The binder covers a mostly helical surface of a YqcC-like domain-containing protein from Shewanella. The target's first helix presents small hydrophobic side chains beside glutamates and glutamines, and a later helix and its adjoining loop complete the site.

Target sequence: MPYIQTVQLLESLEQQLKINHLWSIQSPSDAELASVAPFACDTLRFEQWLQFIFIPKMSMLIQTQSPLPSKISLAPMAEHVWGNRTELAELTKLLAVLDNLLTGQ

Starting antibody Fv: VH: QVQLVQSGAEVKKPGASVKVSCKASGYTSTSNATNWMRQAPGQGLEWMGWIFSTTRLTKYADKFQGRVTFTLDTSISTAYMELSRLRSDDTAVYYCARFNFDLGTALAYWGQGTLVTVSS VL: DVVMTQSPLSLPVTLGQPASISCRSSQSLVESDGDNGLHWYLQKPGQSPQLLIYKASDRASGVPDRFSGSGSGTDFTLKISRVEAEDVGVYYCMQNYDFPLTFGQGTKLEIK

Predicted starting complex, target first:
């Protein structure tokens, strides 16, 4: 059952974003959040997409016992945007664990 | 080692509410949930739901939806379960418990239990 | 909901004799990694439940090797090779494969 493990990983993701100063107090605008681009890459930084789109969406799916996405590529995106930042290695590893969990469901 | 200490026994009248506390002590680096179970006298264990400590994400078992609320006070490492509109069949020992994610996500850490008696 | 059915519900045993408790689930508990989301607890008289076996067959720390778990899918067994006085209590299986978390009805082990 991936729901409990997924919530545990979302907990860790929020903690890591906060520890690394990637967690924002201010929300993006409704227009920015409505982007249709992959990861909202035209309006949001990847950490904003995680905080304001991904985590809330996953939380809602878990609350409603809805199917979790089985095709996801968080770790490749993290390598693309954060690849040279060695201080974010734990965060990138966590996203890889989450990719594997959701893909193997 | 993680220890969970619960508040003391309570006697309530039908229609009242009860709030049980569960204080965690000991080190853990792992994000976790406080689960709540109850056990009526001479009966089995019944899961009431959980709340996760960082996201505050909650899940209530359907039977308790609308009557139970889980909250946290992270400043004192304490979780709370509040059950409203009590009935005599809510008489039970209420347990908090936490997962160990390295042990198959089993409920490995249990509080001592809190007897709640509902009688007129 | 996943229904967990234990058998027997009452288990009187002579000291030193083996005991066996069955737990069946209404659906398979096999996770994608091959592990089973099935765990065993003992509640001794007047105490909270304590974890005995996790993932169907792995003993928790401090649990004597006379306790063993087996099974996969929908059919699980807890065995005690030689019952001791301290083994008295109610045994529960629990699944964490799906929400809600559900327990078996319990098996009360008593010394004859």
């Amino acid at each position: 059952m991936p729901y409990i493990q997924t919530v545990q990983l979302l907990e860790s993701l929020e903690q890591q974003l906060k520890i690394n100063h990637l967690w924002s107090i201010q929300s993006p605008s409704d227009a920015e959040l409505a982007s249709v681009a992959p990861f909202a890459c035209d309006t949001l930084r990847f950490e904003q997409w995680l905080q304001f789109i991904f985590i809330p969406k996953m939380s809602m799916l878990i609350q409603t016992q809805s199917p979790l996405p089985s095709k996801i590529s968080l770790a490749p995106m993290a390598e693309h945007v954060w690849g040279n930042r060695t201080e974010l290695a734990e965060l990138t590893k966590l996203l890889a664990v989450l990719d594997n969990l959701l893909t193997g469901q | 080692q993680v220890q969970l200490v619960q508040s003391g026994a309570e006697v309530k009248k039908p229609g009242a509410s009860v709030k049980v506390s569960c204080k965690a002590s000991g080190y853990t680096s792992t994000s976790n949930a406080t689960n709540w179970m109850r056990q009526a006298p001479g009966q089995g264990l019944e899961w009431m739901g959980w709340i996760f400590s960082t996201t505050r994400l909650t899940k209530y078992a359907d039977k308790f939806q609308g009557r139970v609320t889980f909250t946290l006070d992270t400043s004192i490492s304490t979780a709370y379960m509040e059950l409203s509109r009590l009935r005599s069949d809510d008489t039970a020992v209420y347990y908090c418990a936490r997962f160990n994610f390295d042990l198959g996500t089993a409920l490995a850490y249990w509080g001592q239990g809190t007897l709640v008696t509902v009688s007129s | 909901d996943v229904v967990m059915t234990q058998s027997p519900l009452s288990l009187p045993v002579t000291l030193g004799q083996p005991a066996s408790i069955s737990c069946r689930s209404s659906q398979s508990l096999v996770e994608s990694d091959g592990d089973n989301g099935l765990h065993w607890y003992l509640q001794k008289p007047g105490q909270s439940p304590q974890l005995l076996i996790y993932k169907a067959s792995d003993r928790a720390s401090g649990v004597p090797d006379r306790f063993s778990g087996s099974g996969s899918g929908t059919d699980f067994t807890l065995k005690i090779s030689r019952v001791e006085a301290e083994d008295v209590g109610v045994y529960y299986c629990m699944q964490n494969y799906d929400f809600p978390l559900t327990f078996g009805q319990g098996t009360k082990l008593e010394i004859k």

Numbering runs sequentially along each chain. Binder residues are labelled heavy or light, and all others belong to the target. Every structure and every change in binding comes from prediction, not measurement.

## Heavy 105

Q: What does heavy Thr105Asn, in CDR-H3, do to the starting design?

A: It is predicted to be strongly beneficial. Both side chains rest against Ile4, but asparagine also hydrogen-bonds to Gln8, probably because its amide reaches farther than threonine's hydroxyl. This variant becomes the running best.

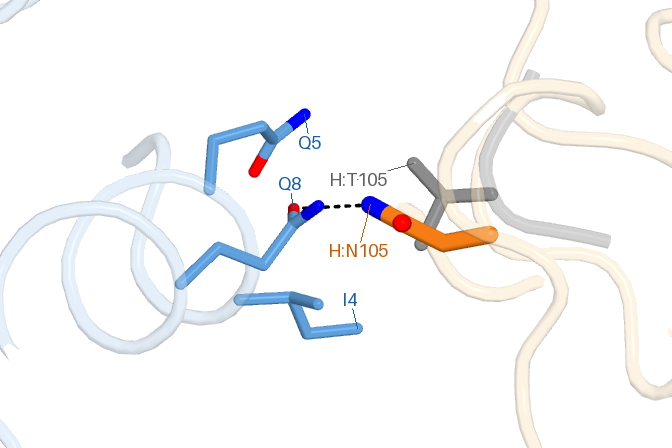
Heavy Thr105Asn, with the old side chain gray, the new one orange and target Ile4, Gln5 and Gln8 blue. In every panel, a dashed line is a polar contact in that particular model; a bond that most other predictions lack is treated as absent in the text.

## Heavy 57

Q: How does heavy Leu57Thr fare in CDR-H2?

A: The variant is far less likely to bind, by the model, and is dropped. Leucine spans both helices, touching Val7, Ser59, Ile62 and Gln63. A shorter side chain may cover them poorly in this background, but there is no reliable pose to check.

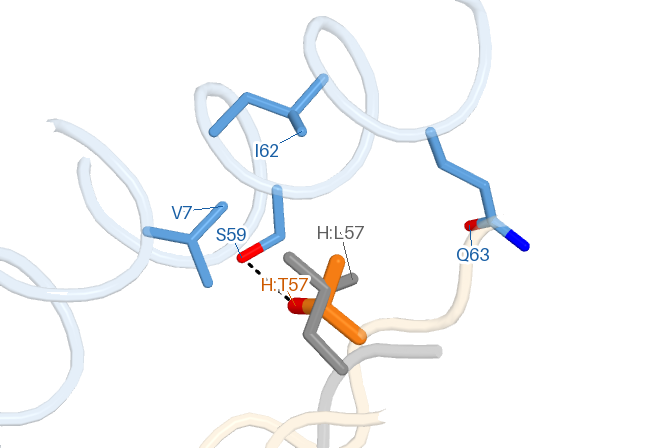
Heavy Leu57Thr beside target Val7, Ser59, Ile62 and Gln63.

## Heavy 55 and light 31

Q: What follows from heavy Thr55Ala/light Glu31Lys, in CDR-H2 and CDR-L1?

A: The pair is predicted to be strongly deleterious, so the running best stands. Heavy Thr55 touches Leu10 and hydrogen-bonds to Glu11 through both backbone and side chain, while light Glu31 bonds to Gln5. Alanine removes a hydroxyl and lysine reverses a charge. Either could matter, and the variant's placement is uncertain.

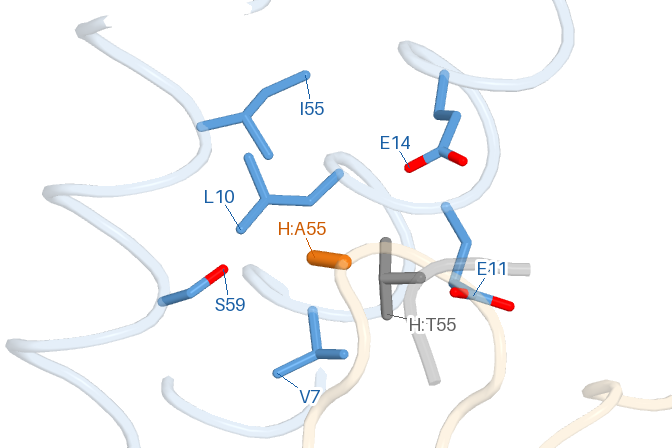
Heavy Thr55Ala overlaid on the earlier pose, near target Leu10, Glu11 and Glu14.

## Heavy 101

Q: What is the effect of heavy Phe101Trp in CDR-H3?

A: By the model, this variant is less likely to bind, and it is set aside. Either ring lies against Gln8, so the extra bulk finds no new partner. Heavy Leu57 also loses contact with Ile62, which may reflect a small shift of the interface.

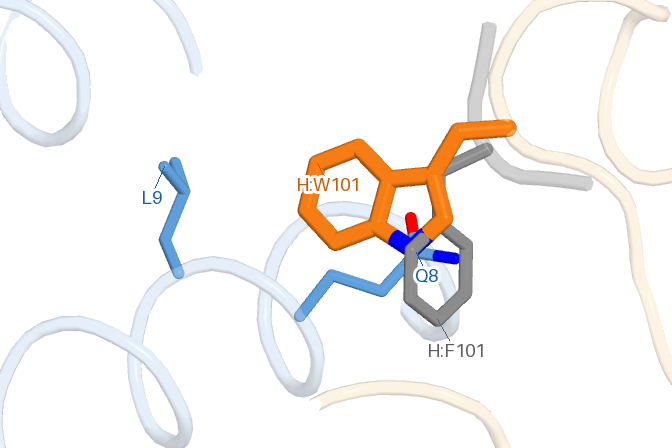
Heavy Phe101Trp beside target Gln8 and Leu9.

## Heavy 52 and light 99

Q: What about heavy Phe52Lys/light Phe99Ser, in CDR-H2 and CDR-L3?

A: These substitutions are predicted to be highly deleterious, and neither is kept. Heavy Phe52 covers Val7 and Glu11, and light Phe99 meets Tyr3 and Ile4. No dependable pose emerges. Removing both rings probably sacrifices hydrophobic contact, though their separate effects are unknown.

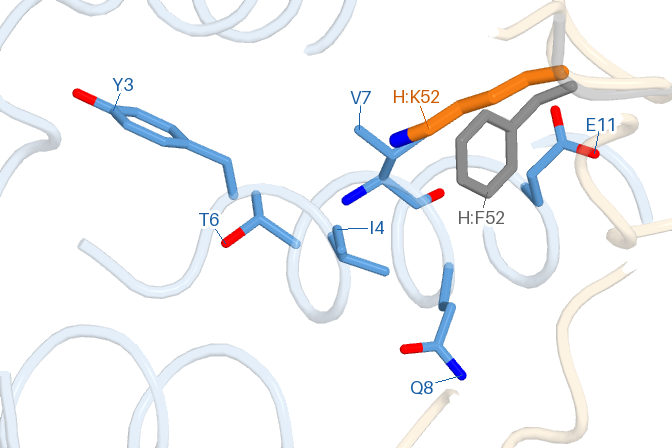
Heavy Phe52Lys overlaid on the earlier pose, near target Ile4, Val7, Gln8 and Glu11.

## Heavy 32 and 52

Q: How does heavy Asn32His/Phe52Met compare?

A: The model makes it far less likely to bind, leaving the running best unchanged. Heavy Asn32, in CDR-H1, only grazes Glu11. Flexible methionine may be a poor replacement for the flat ring over Val7, but the pose is unresolved and histidine could also be responsible.

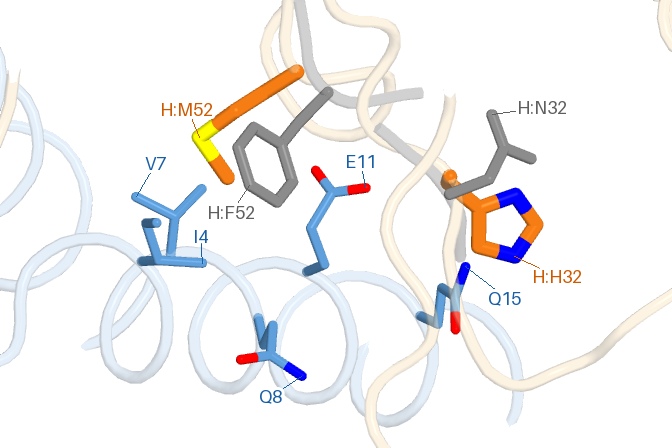
Heavy Asn32His/Phe52Met overlaid on the earlier pose, near target Val7, Glu11 and Gln15.

## Heavy 54

Q: What happens with heavy Thr54Arg in CDR-H2?

A: It is predicted to be strongly deleterious and is discarded. Threonine hydrogen-bonds to Glu11 and Gln15 and sits against Glu14. Arginine might seem suited to the glutamates, yet it yields no trustworthy pose, suggesting that a compact hydroxyl matters more here than opposite charge.

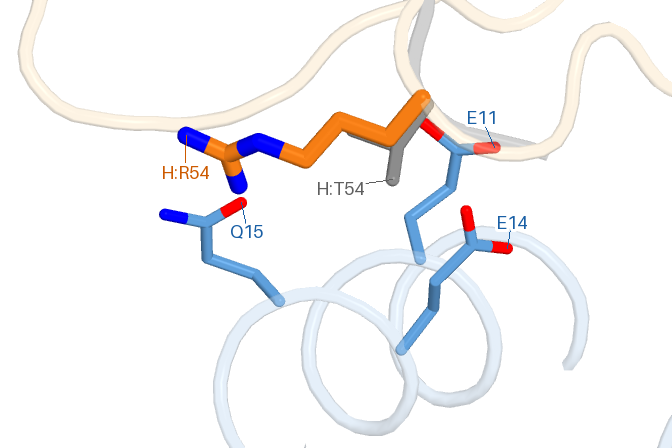
Heavy Thr54Arg beside target Glu11, Glu14 and Gln15.

## Heavy 52 and 101

Q: Where does heavy Phe52Trp/Phe101Pro rank?

A: It is more likely to bind, by the model, and becomes the running best. Tryptophan keeps the contacts with Val7 and Glu11 and extends to Ile4 and Gln8. Proline largely withdraws from Gln8, while heavy Trp50 now meets Ile4. The broader ring plausibly covers the helix better, but neither substitution is tested alone.

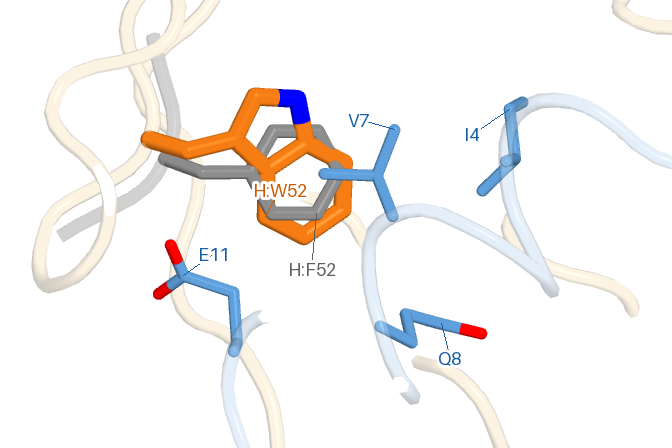
Heavy Phe52Trp beside target Ile4, Val7, Gln8 and Glu11.

## Heavy 54 and 58

Q: What does heavy Thr54Arg/Thr58Ile do within CDR-H2?

A: The combination is predicted to be strongly deleterious and is not retained. Arginine keeps the backbone bond to Glu11 but loses threonine's side-chain bonds to Glu11 and Gln15, along with the Glu14 contact. Isoleucine preserves the backbone bond to Gln63. Given its earlier result alone, arginine is the likelier cause.

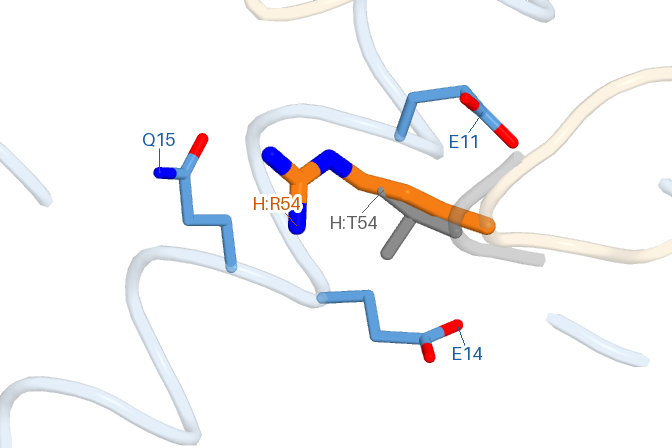
Heavy Thr54Arg with target Glu11, Glu14 and Gln15.

## Position 99 in both chains

Q: How does heavy Phe99Asn/light Phe99Tyr, in CDR-H3 and CDR-L3, perform?

A: By the model, it is far less likely to bind, so both phenylalanines stay. Heavy Phe99 leans on Ile4, whereas asparagine finds no lasting partner, and heavy Trp50 loses Ile4 too. The light-chain tyrosine keeps Tyr3 and the backbone bond to Gln65, while its packing shifts from Gln65 to Ile4. Thinner heavy-chain cover over Ile4 may explain the decline.

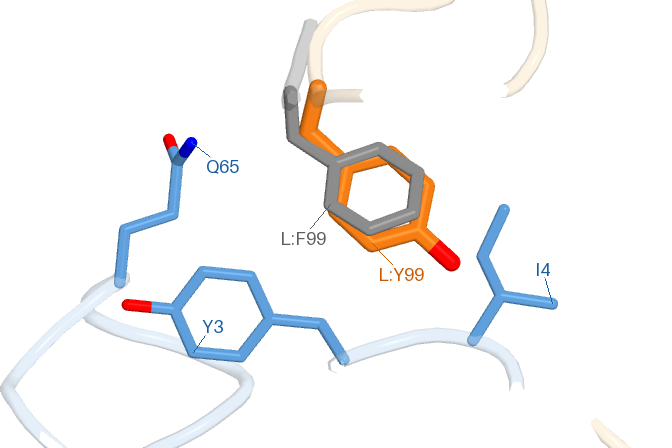
Light Phe99Tyr beside target Tyr3, Ile4 and Gln65.

## Light 99

Q: And light Phe99Asn on its own?

A: This substitution is predicted to be beneficial and joins the running best. Like phenylalanine, asparagine touches Tyr3 and Gln65 and bonds to Gln65 through its backbone. Elsewhere, heavy Lys59 settles against Gln63 and heavy Leu57 leaves Val7. The ring appears dispensable, though the contacts do not clearly explain the gain.

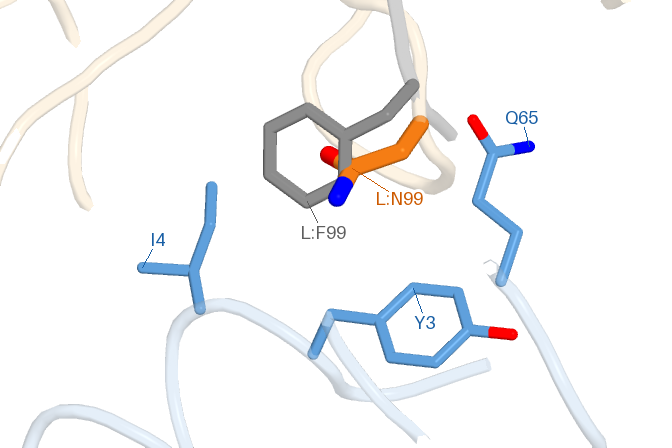
Light Phe99Asn beside target Tyr3, Ile4 and Gln65.

## Heavy 99 and light 97

Q: What comes of heavy Phe99Asn/light Tyr97Gln?

A: The variant is far less likely to bind, by the model, and goes no further. Heavy Phe99 contacts Ile4, while light Tyr97, in CDR-L3, merely brushes Met1. The new complex cannot be placed reliably. Suspicion again falls on losing the ring at Ile4, although that substitution is never isolated.

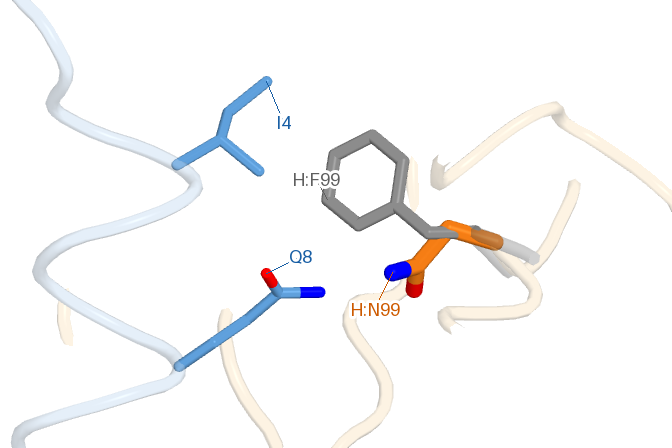
Heavy Phe99Asn beside target Ile4 and Gln8.

## Histidine at heavy 54

Q: How does the interface respond to heavy Thr54His?

A: The substitution is predicted to be deleterious, and threonine stays. Histidine retains the backbone bond to Glu11 but gives up the side-chain bonds to Glu11 and Gln15 and the contact with Glu14. Heavy Ser31 gains a bond to Glu11 and heavy Leu57 regains Val7, apparently without making up the loss.

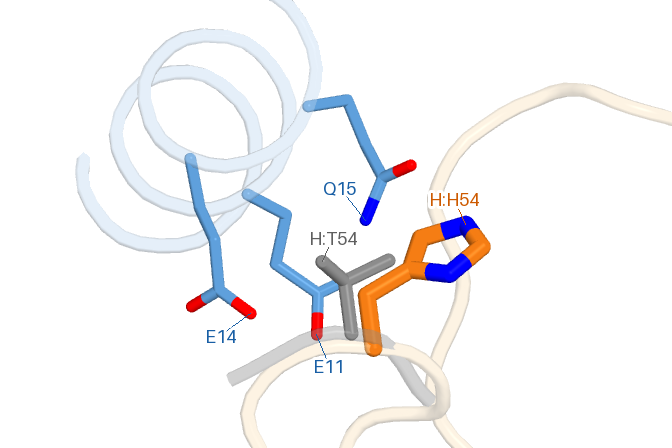
Heavy Thr54His beside target Glu11, Glu14 and Gln15.

## Heavy 50 and light 101

Q: What is the result of heavy Trp50Tyr/light Leu101Asn, in CDR-H2 and CDR-L3?

A: A strongly deleterious effect is predicted, and the running best holds. Heavy Trp50 lies against Ile4, which light Leu101 only just reaches. A smaller ring and a polar amide could both erode the hydrophobic surroundings of Ile4, but no convincing pose shows this.

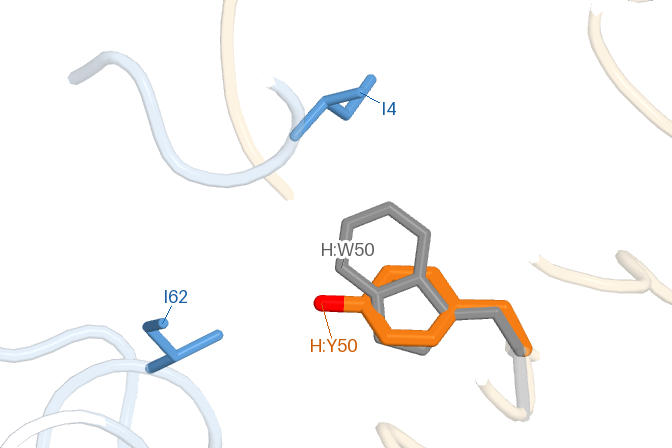
Heavy Trp50Tyr overlaid on the earlier pose, near target Ile4 and Ile62.

## Heavy 57 and light 99

Q: How does heavy Leu57Thr/light Asn99Leu fare?

A: It is more likely to bind, by the model, and both substitutions are carried forward. Heavy Thr57 keeps Ser59 and Ile62, trades Gln63 for Val7 and adds a hydrogen bond to Ser59. Light Leu99 preserves the contacts with Tyr3 and Gln65. Heavy Leu57Thr alone fares badly in the earlier background, so its effect may depend on light Leu99 or the intervening substitutions.

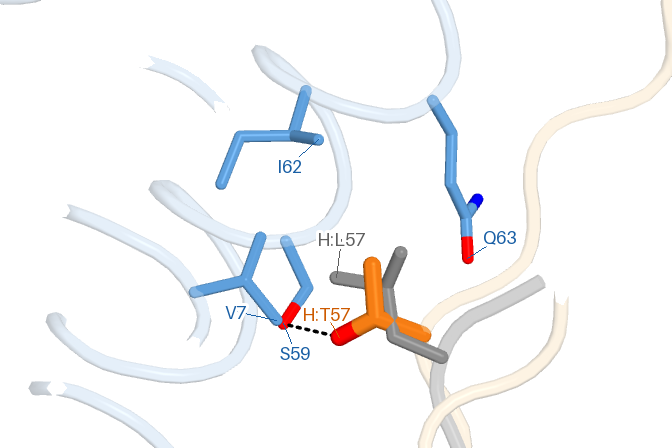
Heavy Leu57Thr with target Val7, Ser59, Ile62 and Gln63.

## Heavy 53

Q: What does heavy Ser53Asp do in CDR-H2?

A: It is predicted to be neutral and is not adopted. Serine scarcely reaches Glu11, whereas aspartate bonds to it through the backbone, and heavy Ser31 picks up Gln8 and a bond to Ser12. Placing a negative charge near Glu11 may offset these additions.

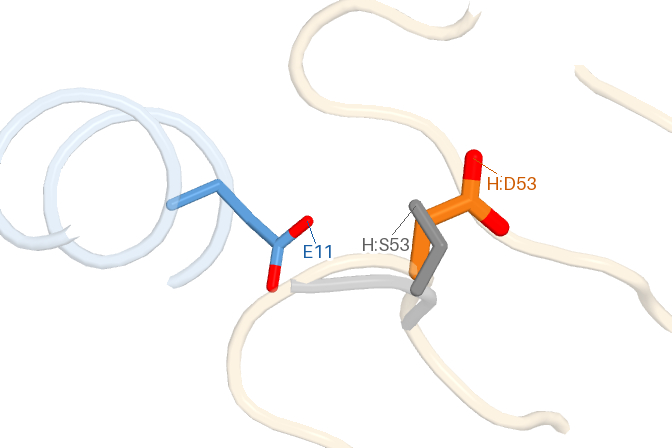
Heavy Ser53Asp beside target Glu11.

## What the target wants

The overall best carries heavy Phe52Trp/Leu57Thr/Phe101Pro/Thr105Asn and light Phe99Leu. By the model, it is far more likely to bind than the start, and its interface is predicted with confidence.

Final sequence: VH: QVQLVQSGAEVKKPGASVKVSCKASGYTSTSNATNWMRQAPGQGLEWMGWIWSTTRTTKYADKFQGRVTFTLDTSISTAYMELSRLRSDDTAVYYCARFNPDLGNALAYWGQGTLVTVSS VL: DVVMTQSPLSLPVTLGQPASISCRSSQSLVESDGDNGLHWYLQKPGQSPQLLIYKASDRASGVPDRFSGSGSGTDFTLKISRVEAEDVGVYYCMQNYDLPLTFGQGTKLEIK

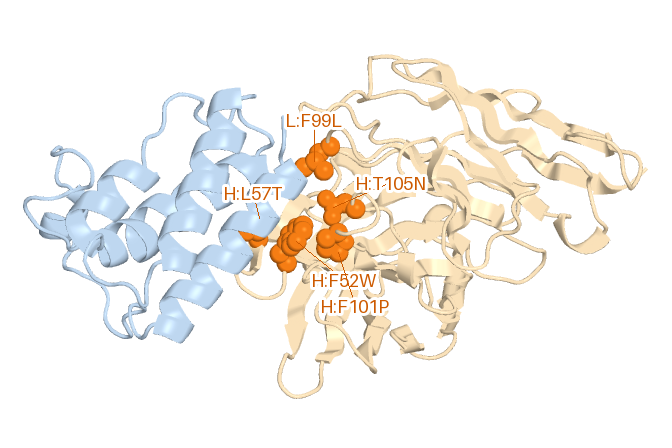
The final complex, with the target pale blue, the binder pale orange and side chains that differ from the start as orange spheres.

On the first helix, the predictions favor aromatic cover for Ile4 from heavy Trp50, Trp52 and Phe99, with heavy Trp52 also spanning Val7. They favor an amide at heavy 105 to bond with Gln8, and compact hydroxyl side chains at heavy 54 and 55 to engage Glu11, the former also reaching Gln15.

Across the rest of the site, heavy Thr58 and Lys59 bond to Gln63, and the lysine also to Gln65. Heavy Thr57 suits Ser59, but only in the later background. Light 99 keeps its backbone bond to Gln65 with varied side chains and needs no ring.

The predictions argue against bulky replacements at heavy 54, tryptophan at heavy 101, and combinations that remove the hydroxyl at heavy 55 or shrink or remove the rings at heavy 50, 52 and 99.